# Fitting a helical minibinder to a hemerythrin domain

The chemical problem at this site is how to cover a mostly nonpolar helical surface while accommodating the polar groups around it. The target is a hemerythrin domain-containing protein from Sphingomonas. Its Y60, P61, I64, L76, A79 and M80 offer hydrophobic surface, with D56, Q65, Q70 and E87 nearby. Every structure here is a prediction, and every effect on binding is computed from those models rather than measured.

Target sequence: MARTDPLRHQHGLAAQIVSRIIDKIDHYSGPDDAYRISLDLSKLLGLLRTHLAQEDVHFYPAMIQSGDPQAGAAALSIAMEMGDLAERFERFAARWSSSAVIAARFDRFRYDALTIFAKLEARIRRENEELYPLADRLADALRTAA

Starting binder sequence: MKKMTLEERVVKIFTKGLKEKGDNFTEEDLLKELKKNGFDNLDEKDKKELLKMFKFMKKILEKANR

Modelled complex:
């Protein structure tokens, strides 16, 4: 069981990219902005694929099996509410894969983007505030007991 | 002694059951163990939620085994 510092760092990187996209959405003025948004989305998707896969494949199962009911329950609660986020981001990315489509349907893109970013931020918040501290205490306890 | 929430107790029973029976630990086994632990007044709504938790936990662990 490792501490969550690398996962928290990846949250910070994702938040920075999301902030840049939201800023471009707020100051949107045409197809050049849609192209720049599409570049930031590609970076965000690449980061999230790795991050969410590591969490879904390794971190969440480890919390469920940890022997700590509080850590397992927190992991289960978050997964039941937000465990489909990786699939939602892939569908979002496929729908908005072309800057021309983003430009042609910008109001729908803005709504979809802000909606999925809110879901991402909610998962990050619950992980940072509820689950990661439990994971860090387990990691620290195992190191001390050895 | 802190009171365990229902979710915490479900996770504890599930992980013990998987350790002892592996994939042979069933939804019926979960409900049986909950009855033994004082959860014998579960209505149908509660049972549906518990079975949803059980299925979700199995799905999570299946990703780990791939």
């Amino acid at each position: 069981m490792a501490r969550t510092d690398p996962l928290r760092h990846q949250h910070g990187l994702a938040a920075q990219i999301v902030s840049r996209i939201i800023d471009k959405i707020d100051h949107y003025s045409g197809p050049d902005d849609a192209y720049r948004i599409s570049l930031d989305l590609s970076k965000l998707l690449g980061l999230l694929r790795t991050h969410l896969a590591q969490e879904d494949v390794h971190f969440y199962p480890a919390m469920i099996q940890s022997g700590d009911p509080q850590a397992g329950a927190a992991a289960l609660s978050i997964a039941m509410e937000m465990g489909d986020l990786a699939e939602r981001f892939e569908r979002f990315a496929a729908r908005w894969s072309s800057s021309a489509v983003i430009a042609a349907r910008f109001d729908r893109f803005r709504y979809d983007a802000l909606t999925i970013f809110a879901k991402l931020e909610a998962r990050i918040r619950r992980e940072n505030e509820e689950l990661y501290p439990l994971a860090d205490r387990l990691a620290d306890a195992l190191r001390t007991a050895a | 002694m802190k009171k365990m929430t229902l979710e915490e107790r479900v996770v504890k029973i599930f992980t013990k059951g998987l350790k002892e029976k592996g994939d042979n630990f069933t939804e019926e086994d979960l409900l049986k163990e909950l009855k033994k632990n004082g959860f014998d007044n579960l209505d149908e709504k509660d049972k549906k939620e518990l079975l949803k938790m059980f299925k979700f936990m199995k799905k999570i662990l299946e990703k780990a085994n791939r």

The 66-residue binder uses helix 1 to cover target P69 through A73, and helix 3 to span the surface from target P61 to M80. Replacements always refer to the binder, and each round starts from the best design so far.

## Helix 3 and the edge of helix 1

Round 1 combines F56L, I60V and K63F. F56 rests on target A79 and M80, I60 on target Y60, P61 and I64, and K63 grazes target D56 and V57. The combination is predicted to weaken binding, so the starting design stays. L56 adds target L76, V60 keeps the same partners, and F63 settles against target D56 and V57. Smaller side chains at 56 and 60 may fill the space differently, but the contacts do not explain the decline.

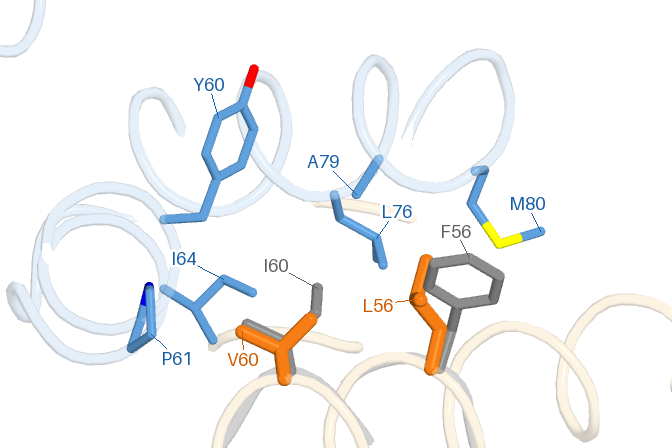
I60V and F56L near target Y60, P61, I64, L76, A79 and M80, with old side chains gray, new ones orange and target residues blue. These views use one predicted model apiece and draw its polar contacts as dashes; the discussion ignores those that don't recur across predictions.

Round 2 tries E7W, K52V and K63F. E7 brushes target A73, K52 lies against target M80, and K63 skims target D56 and V57. Predicted binding weakens sharply, and no reliable complex emerges. Valine has less reach and favors helices less than lysine, which may matter, but none of the replacements is isolated.

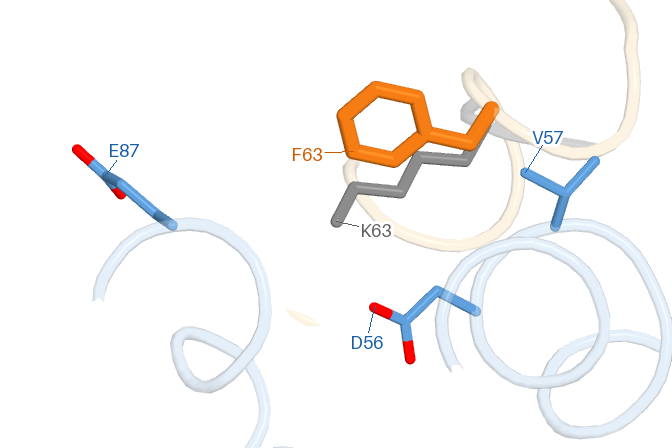
K63F beside target D56, V57 and E87.

In round 3 the replacements are E8Q, I60L and K63L. E8 meets target P69 and Q70, I60 covers target Y60, P61 and I64, and K63 lightly touches target D56 and V57. This set is predicted to weaken binding. Q8 gains target A73 and L63 only grazes target V57, while both L60 and binder T15 lose target I64. Uncovering that hydrophobic residue is a plausible cost.

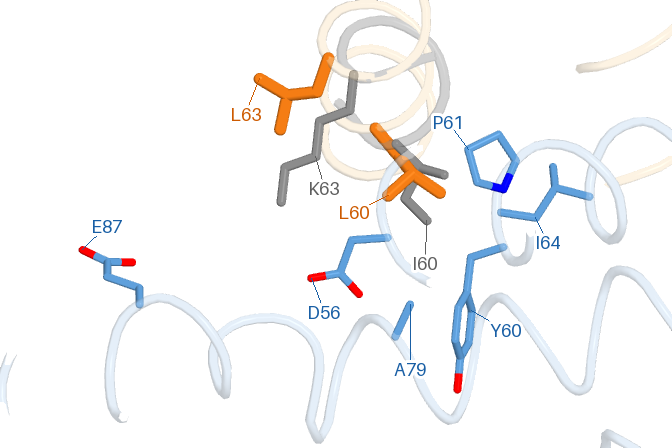
I60L and K63L among target D56, Y60, P61, I64, A79 and E87.

Round 4 brings E8F, K52T and F56I, where the old residues contact target P69 and Q70, target M80, and target A79 and M80, respectively. A large weakening of binding is predicted, with no dependable placement of the binder. Both neighbors of target M80 change while a ring arrives on helix 1, so the cause is unresolved.

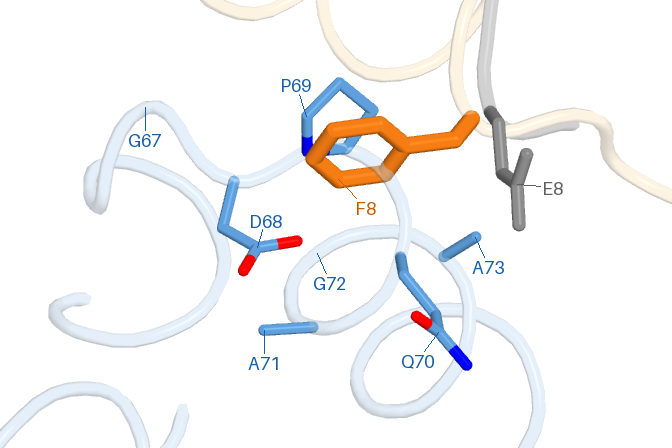
E8F laid onto the earlier design's pose, beside target G67 through A73.

Round 5 makes E8I, E49K and K52M. E8 sits against target P69 and Q70, E49 just reaches target M80, and K52 rests on that methionine. Binding is again predicted to weaken. I8 and M52 keep their predecessors' partners, and binder I60 gains target A79. However, K49 makes no lasting contact and binder M4 leaves target P69. These losses at the edges may outweigh the added hydrophobicity.

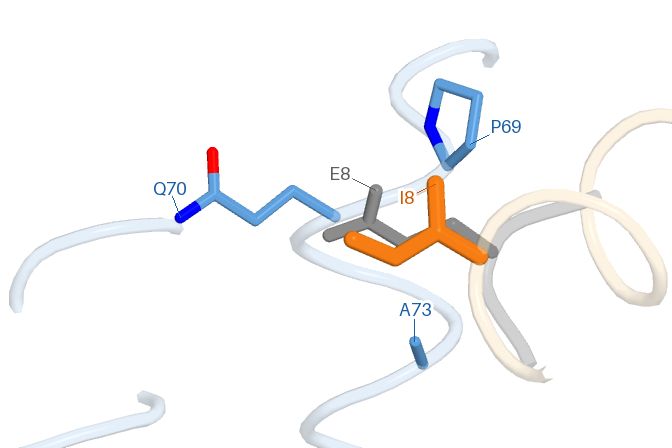
E8I near target P69, Q70 and A73.

## The hydrophobic middle

Round 6 pairs F14L with I60H and L61I. F14 has no steady partner on the target, I60 contacts target Y60, P61 and I64, and L61 contacts target P61, I64 and Q65. The models predict much weaker binding and cannot place the binder with confidence. A polar histidine probably suits this nonpolar patch poorly, though F14L could also disturb the binder's own fold.

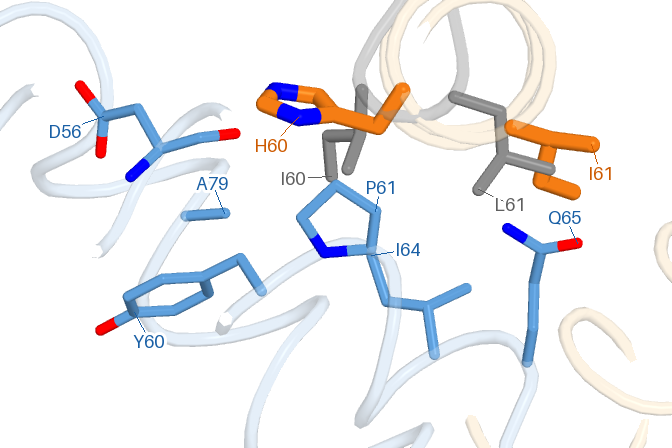
I60H and L61I near target Y60, P61, I64 and Q65.

M4R, K12R, K52R and M57Q make up round 7. M4 and K12 both touch target P69, K52 touches target M80, and M57 lies against target I64 and L76. Together they are predicted to weaken binding greatly, leaving the pose uncertain. One suspect is the glutamine, which would bring an amide to hydrophobic side chains that cannot hydrogen-bond with it.

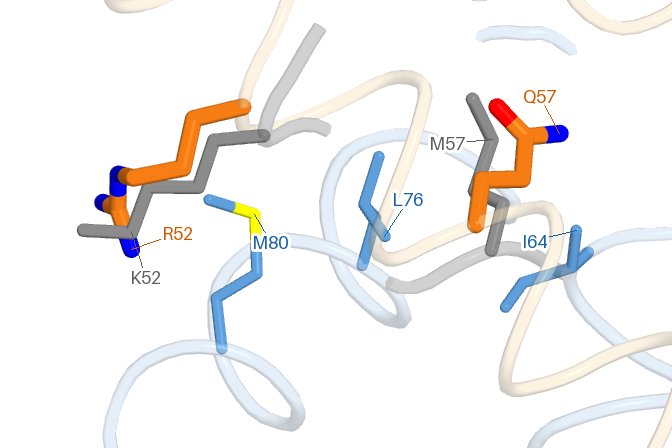
M57Q and K52R beside target I64, L76 and M80.

Round 8 tests T15F, M53L and K63V. T15 contacts target I64, M53 covers target L76 and M80, and K63 grazes target D56 and V57. Predicted binding is far weaker, and the models settle on no convincing arrangement. Phenylalanine may be too large for position 15, or leucine may lack methionine's reach and flexibility at 53.

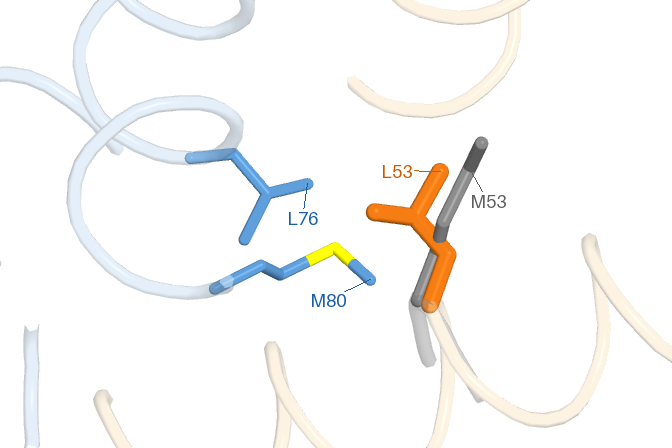
M53L next to target L76 and M80.

## The rim and its neighbors in helix 3

Round 9 introduces E8D, K12E and E49Q. E8 touches target P69 and Q70, K12 touches target P69, and E49 brushes target M80. The result is a predicted weakening of binding. E12 and Q49 retain the old contacts, but D8 keeps only target P69. Aspartate is a methylene shorter than glutamate and may fall short of target Q70.

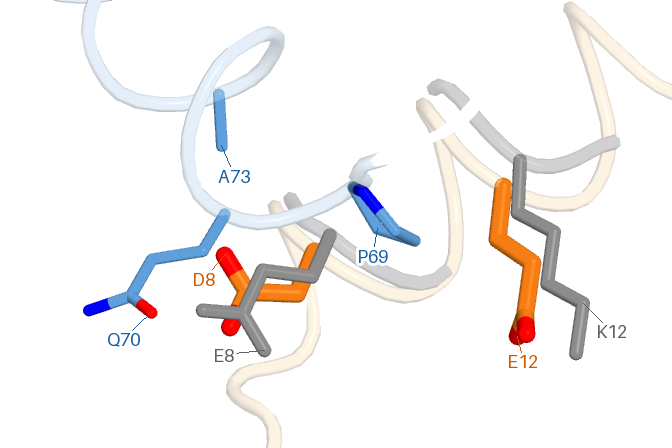
E8D and K12E near target P69, Q70 and A73.

Round 10 combines E7Q, F14L, K63L and A64M. E7 skims target A73, F14 has no regular target contact, K63 skims target D56 and V57, and A64 rests on target P61. This variant is predicted to bind far more weakly and has no trustworthy pose. Methionine might crowd a spot where alanine fits, and F14L again raises the question of the binder's fold.

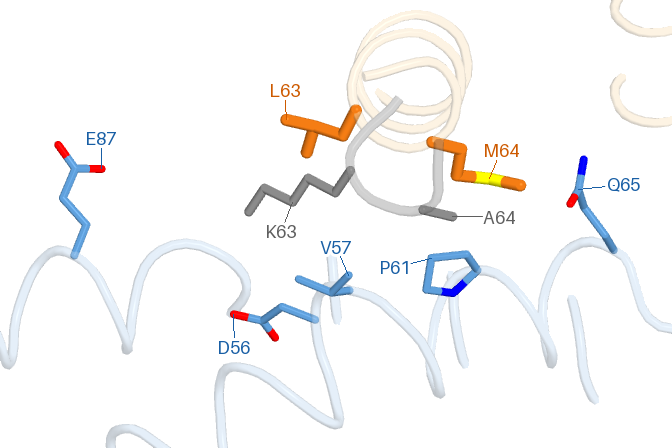
A64M and K63L near target D56, V57, P61, Q65 and E87.

For round 11 the changes are E7F, E49R and M57K. E7 and E49 lightly touch target A73 and M80, respectively, while M57 contacts target I64 and L76. The prediction is a steep weakening of binding, without a reliable complex. Lysine at 57 would put a charge against hydrophobic surface, a likely penalty for shedding its water.

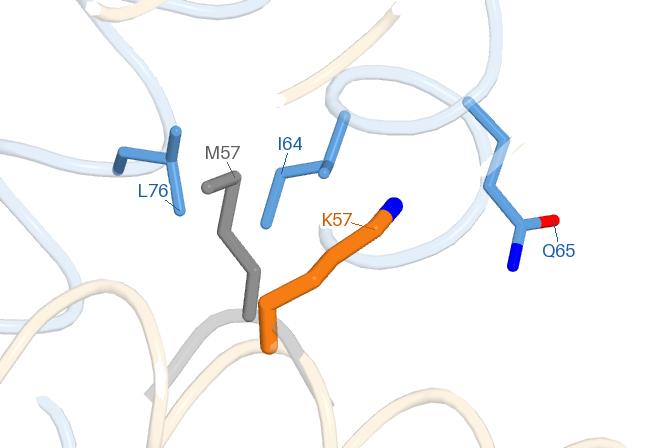
M57K beside target I64, Q65 and L76.

Round 12 uses E8Q, E49K and M57S. The old residues meet target P69 and Q70 from position 8, the edge of target M80 from 49, and target I64 and L76 from 57. Binding is predicted to weaken greatly. Q8 keeps its partners, K49 loses contact, and S57 only grazes target L76. Binder T15 also loses target I64, and binder I60 loses target Y60. Serine may leave a gap that loosens the surrounding interface.

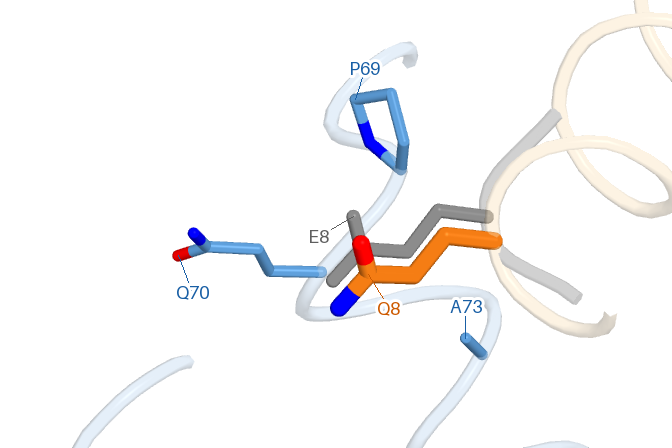
E8Q beside target P69, Q70 and A73.

Round 13 applies E8Y, F14N, E49R and L61K. E8 contacts target P69 and Q70, F14 has no steady target partner, E49 brushes target M80, and L61 covers target P61, I64 and Q65. Much weaker binding is predicted, and the binder's position is unresolved. Making both 14 and 61 polar could harm the fold and the interface at once.

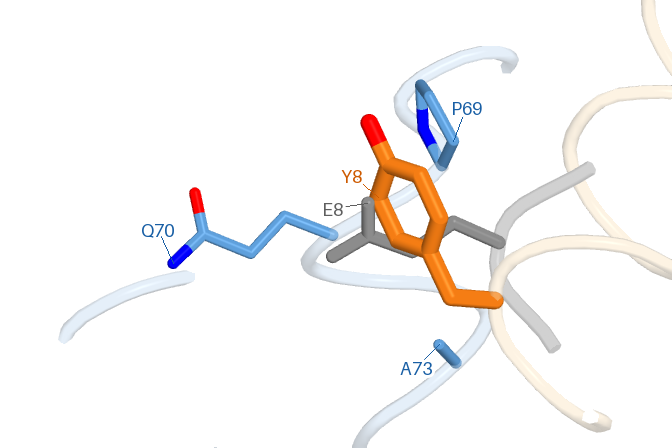
E8Y near target P69, Q70 and A73.

## Both ends of the binding face

Round 14 consists of E7I, E8D, K63M and A64P. E7 grazes target A73, E8 meets target P69 and Q70, K63 grazes target D56 and V57, and A64 touches target P61. These replacements are predicted to weaken binding severely, with no credible docking. Proline lacks a backbone NH and could distort the end of helix 3, though it is not tested alone.

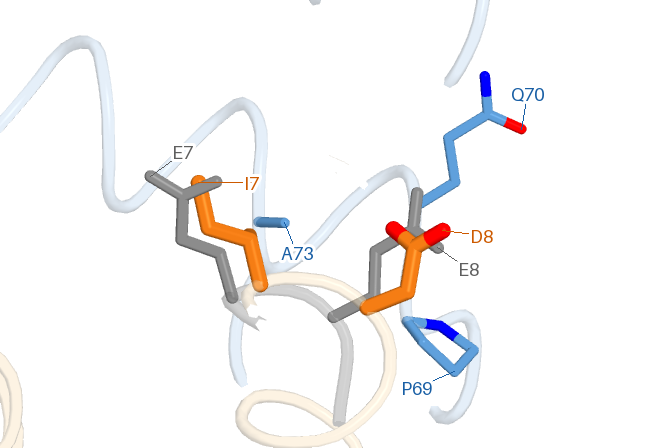
E8D and E7I laid onto the earlier design's pose, near target P69, Q70 and A73.

Round 15 changes helix 3 with M53F, M57R, I60M and K63R. M53 covers target L76 and M80, M57 target I64 and L76, and I60 target Y60, P61 and I64, while K63 skims target D56 and V57. Predicted binding falls a long way, and no pose is dependable. Like glutamine, lysine and serine before it, arginine makes position 57 polar, a recurring feature that suggests a hydrophobic residue belongs there.

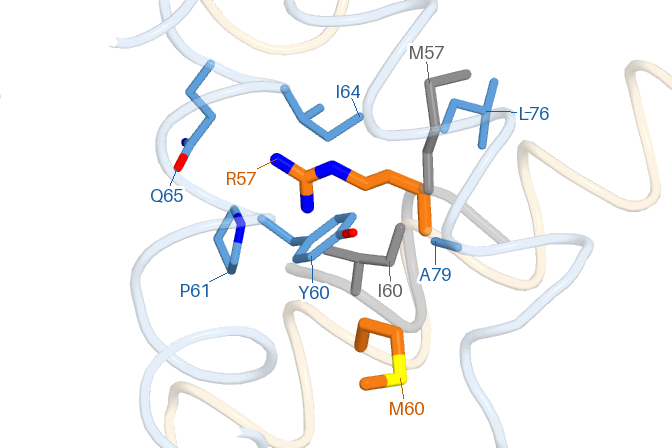
I60M and M57R laid onto the earlier design's pose, near target Y60, P61, I64, Q65, L76 and A79.

Round 16 brings T15N, F56T and K63L. T15 rests against target I64, F56 against target A79 and M80, and K63 brushes target D56 and V57. The set is predicted to strengthen binding greatly and becomes the best design so far.

N15 hydrogen-bonds to the backbone of target I64, T56 touches target L76 as well as A79 and M80, and L63 still only grazes target D56 and V57. Elsewhere, binder V11 gains target L76, binder K59 forms a salt bridge with target E87, and binder K12 loses target P69. The new polar contacts and a closer fit around target L76 may explain the gain. Shrinking position 56 is no guarantee, however, since the leucine and isoleucine variants fared worse, as did the earlier sets containing K63L.

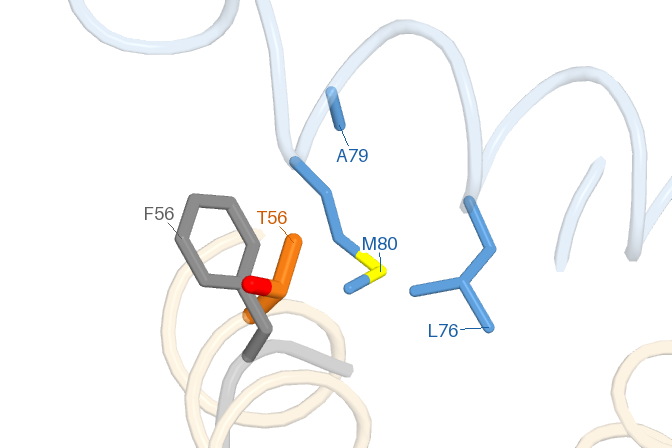
F56T beside target L76, A79 and M80.

Round 17 adds K3N, E7K, K12V and K36A to that design. E7 now rests on target A73, while K3, K12 and K36 have no steady target contacts. A further strengthening of binding is predicted, and all four are carried forward. K7 touches target A73 and S77, V12 restores contact with target P69, and N3 and A36 remain without partners. Lysine's reach and valine's nonpolar fit against proline are plausible contributors, although effects of the other two cannot be excluded.

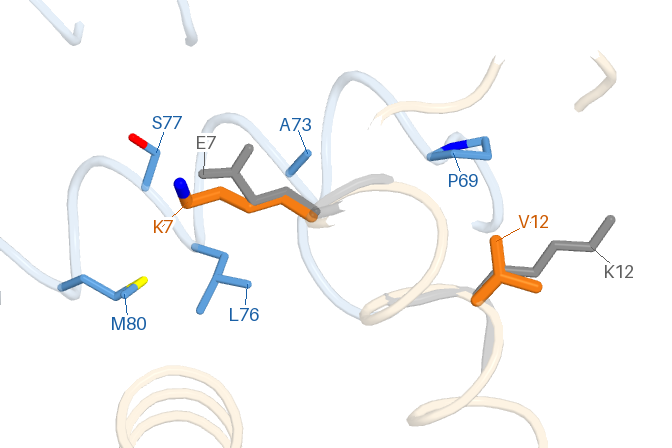
E7K and K12V near target P69, A73, L76, S77 and M80.

Round 18 tries E8Q, I13V and L50V. E8 now contacts target P69, Q70 and A73, while I13 and L50 have no regular target partners. Predicted binding is essentially unchanged, so the best design so far stays. Q8 loses target A73, neither valine gains a partner, and binder M57 picks up target I64. Glutamine seems tolerated here, suggesting that E8Q may not be the main problem in rounds 3 and 12.

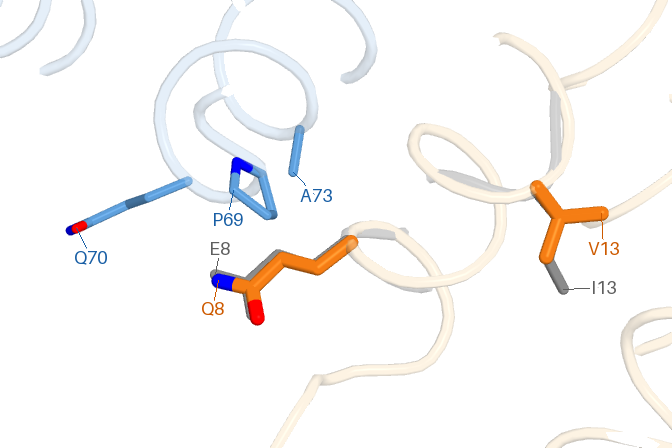
E8Q and I13V, shown with target P69, Q70 and A73.

## What this surface asks of a binder

The best design overall comes from round 17 and carries K3N, E7K, K12V, T15N, K36A, F56T and K63L. It has a confidently modelled interface and is predicted to bind far more strongly than the start.

Final binder sequence: MKNMTLKERVVVIFNKGLKEKGDNFTEEDLLKELKANGFDNLDEKDKKELLKMFKTMKKILELANR

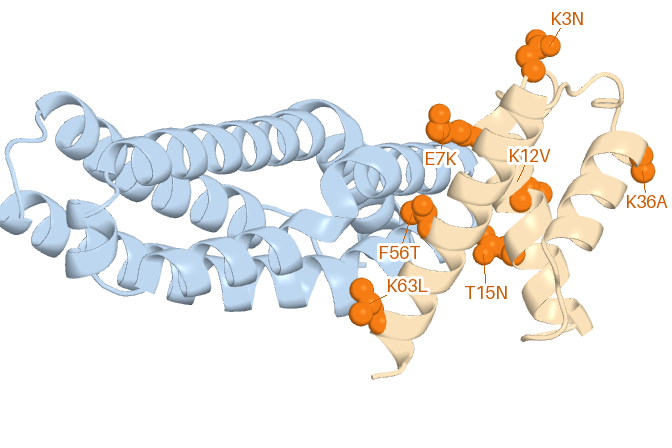
The final complex, with the target pale blue, the binder pale orange and side chains that differ from the start shown as orange spheres.

Because replacements always come in groups, the preferences at single positions are inferences. The predictions favor a hydrophobic middle, with binder V11, M53 and M57 around target L76, I60 over target Y60, P61, I64 and A79, and L61 and a small A64 against target P61. A compact threonine suits position 56, while binder E49 and K52 flank target M80.

Around that middle, they favor asparagine at 15 to hydrogen-bond with the backbone of target I64, and lysine at 59 to pair with target E87. Binder M4 and V12 provide nonpolar cover for target P69, K7 reaches target A73 and S77, and glutamate or glutamine at 8 spans target P69 and Q70.

The predictions argue against polar or charged residues at binder positions 57, 60 and 61, aromatic rings at 7, 8 and 15, methionine or proline at 64, and replacing F14. Added hydrophobicity does not reliably help: the favored design keeps its nonpolar middle and places polar groups where the target offers them a partner.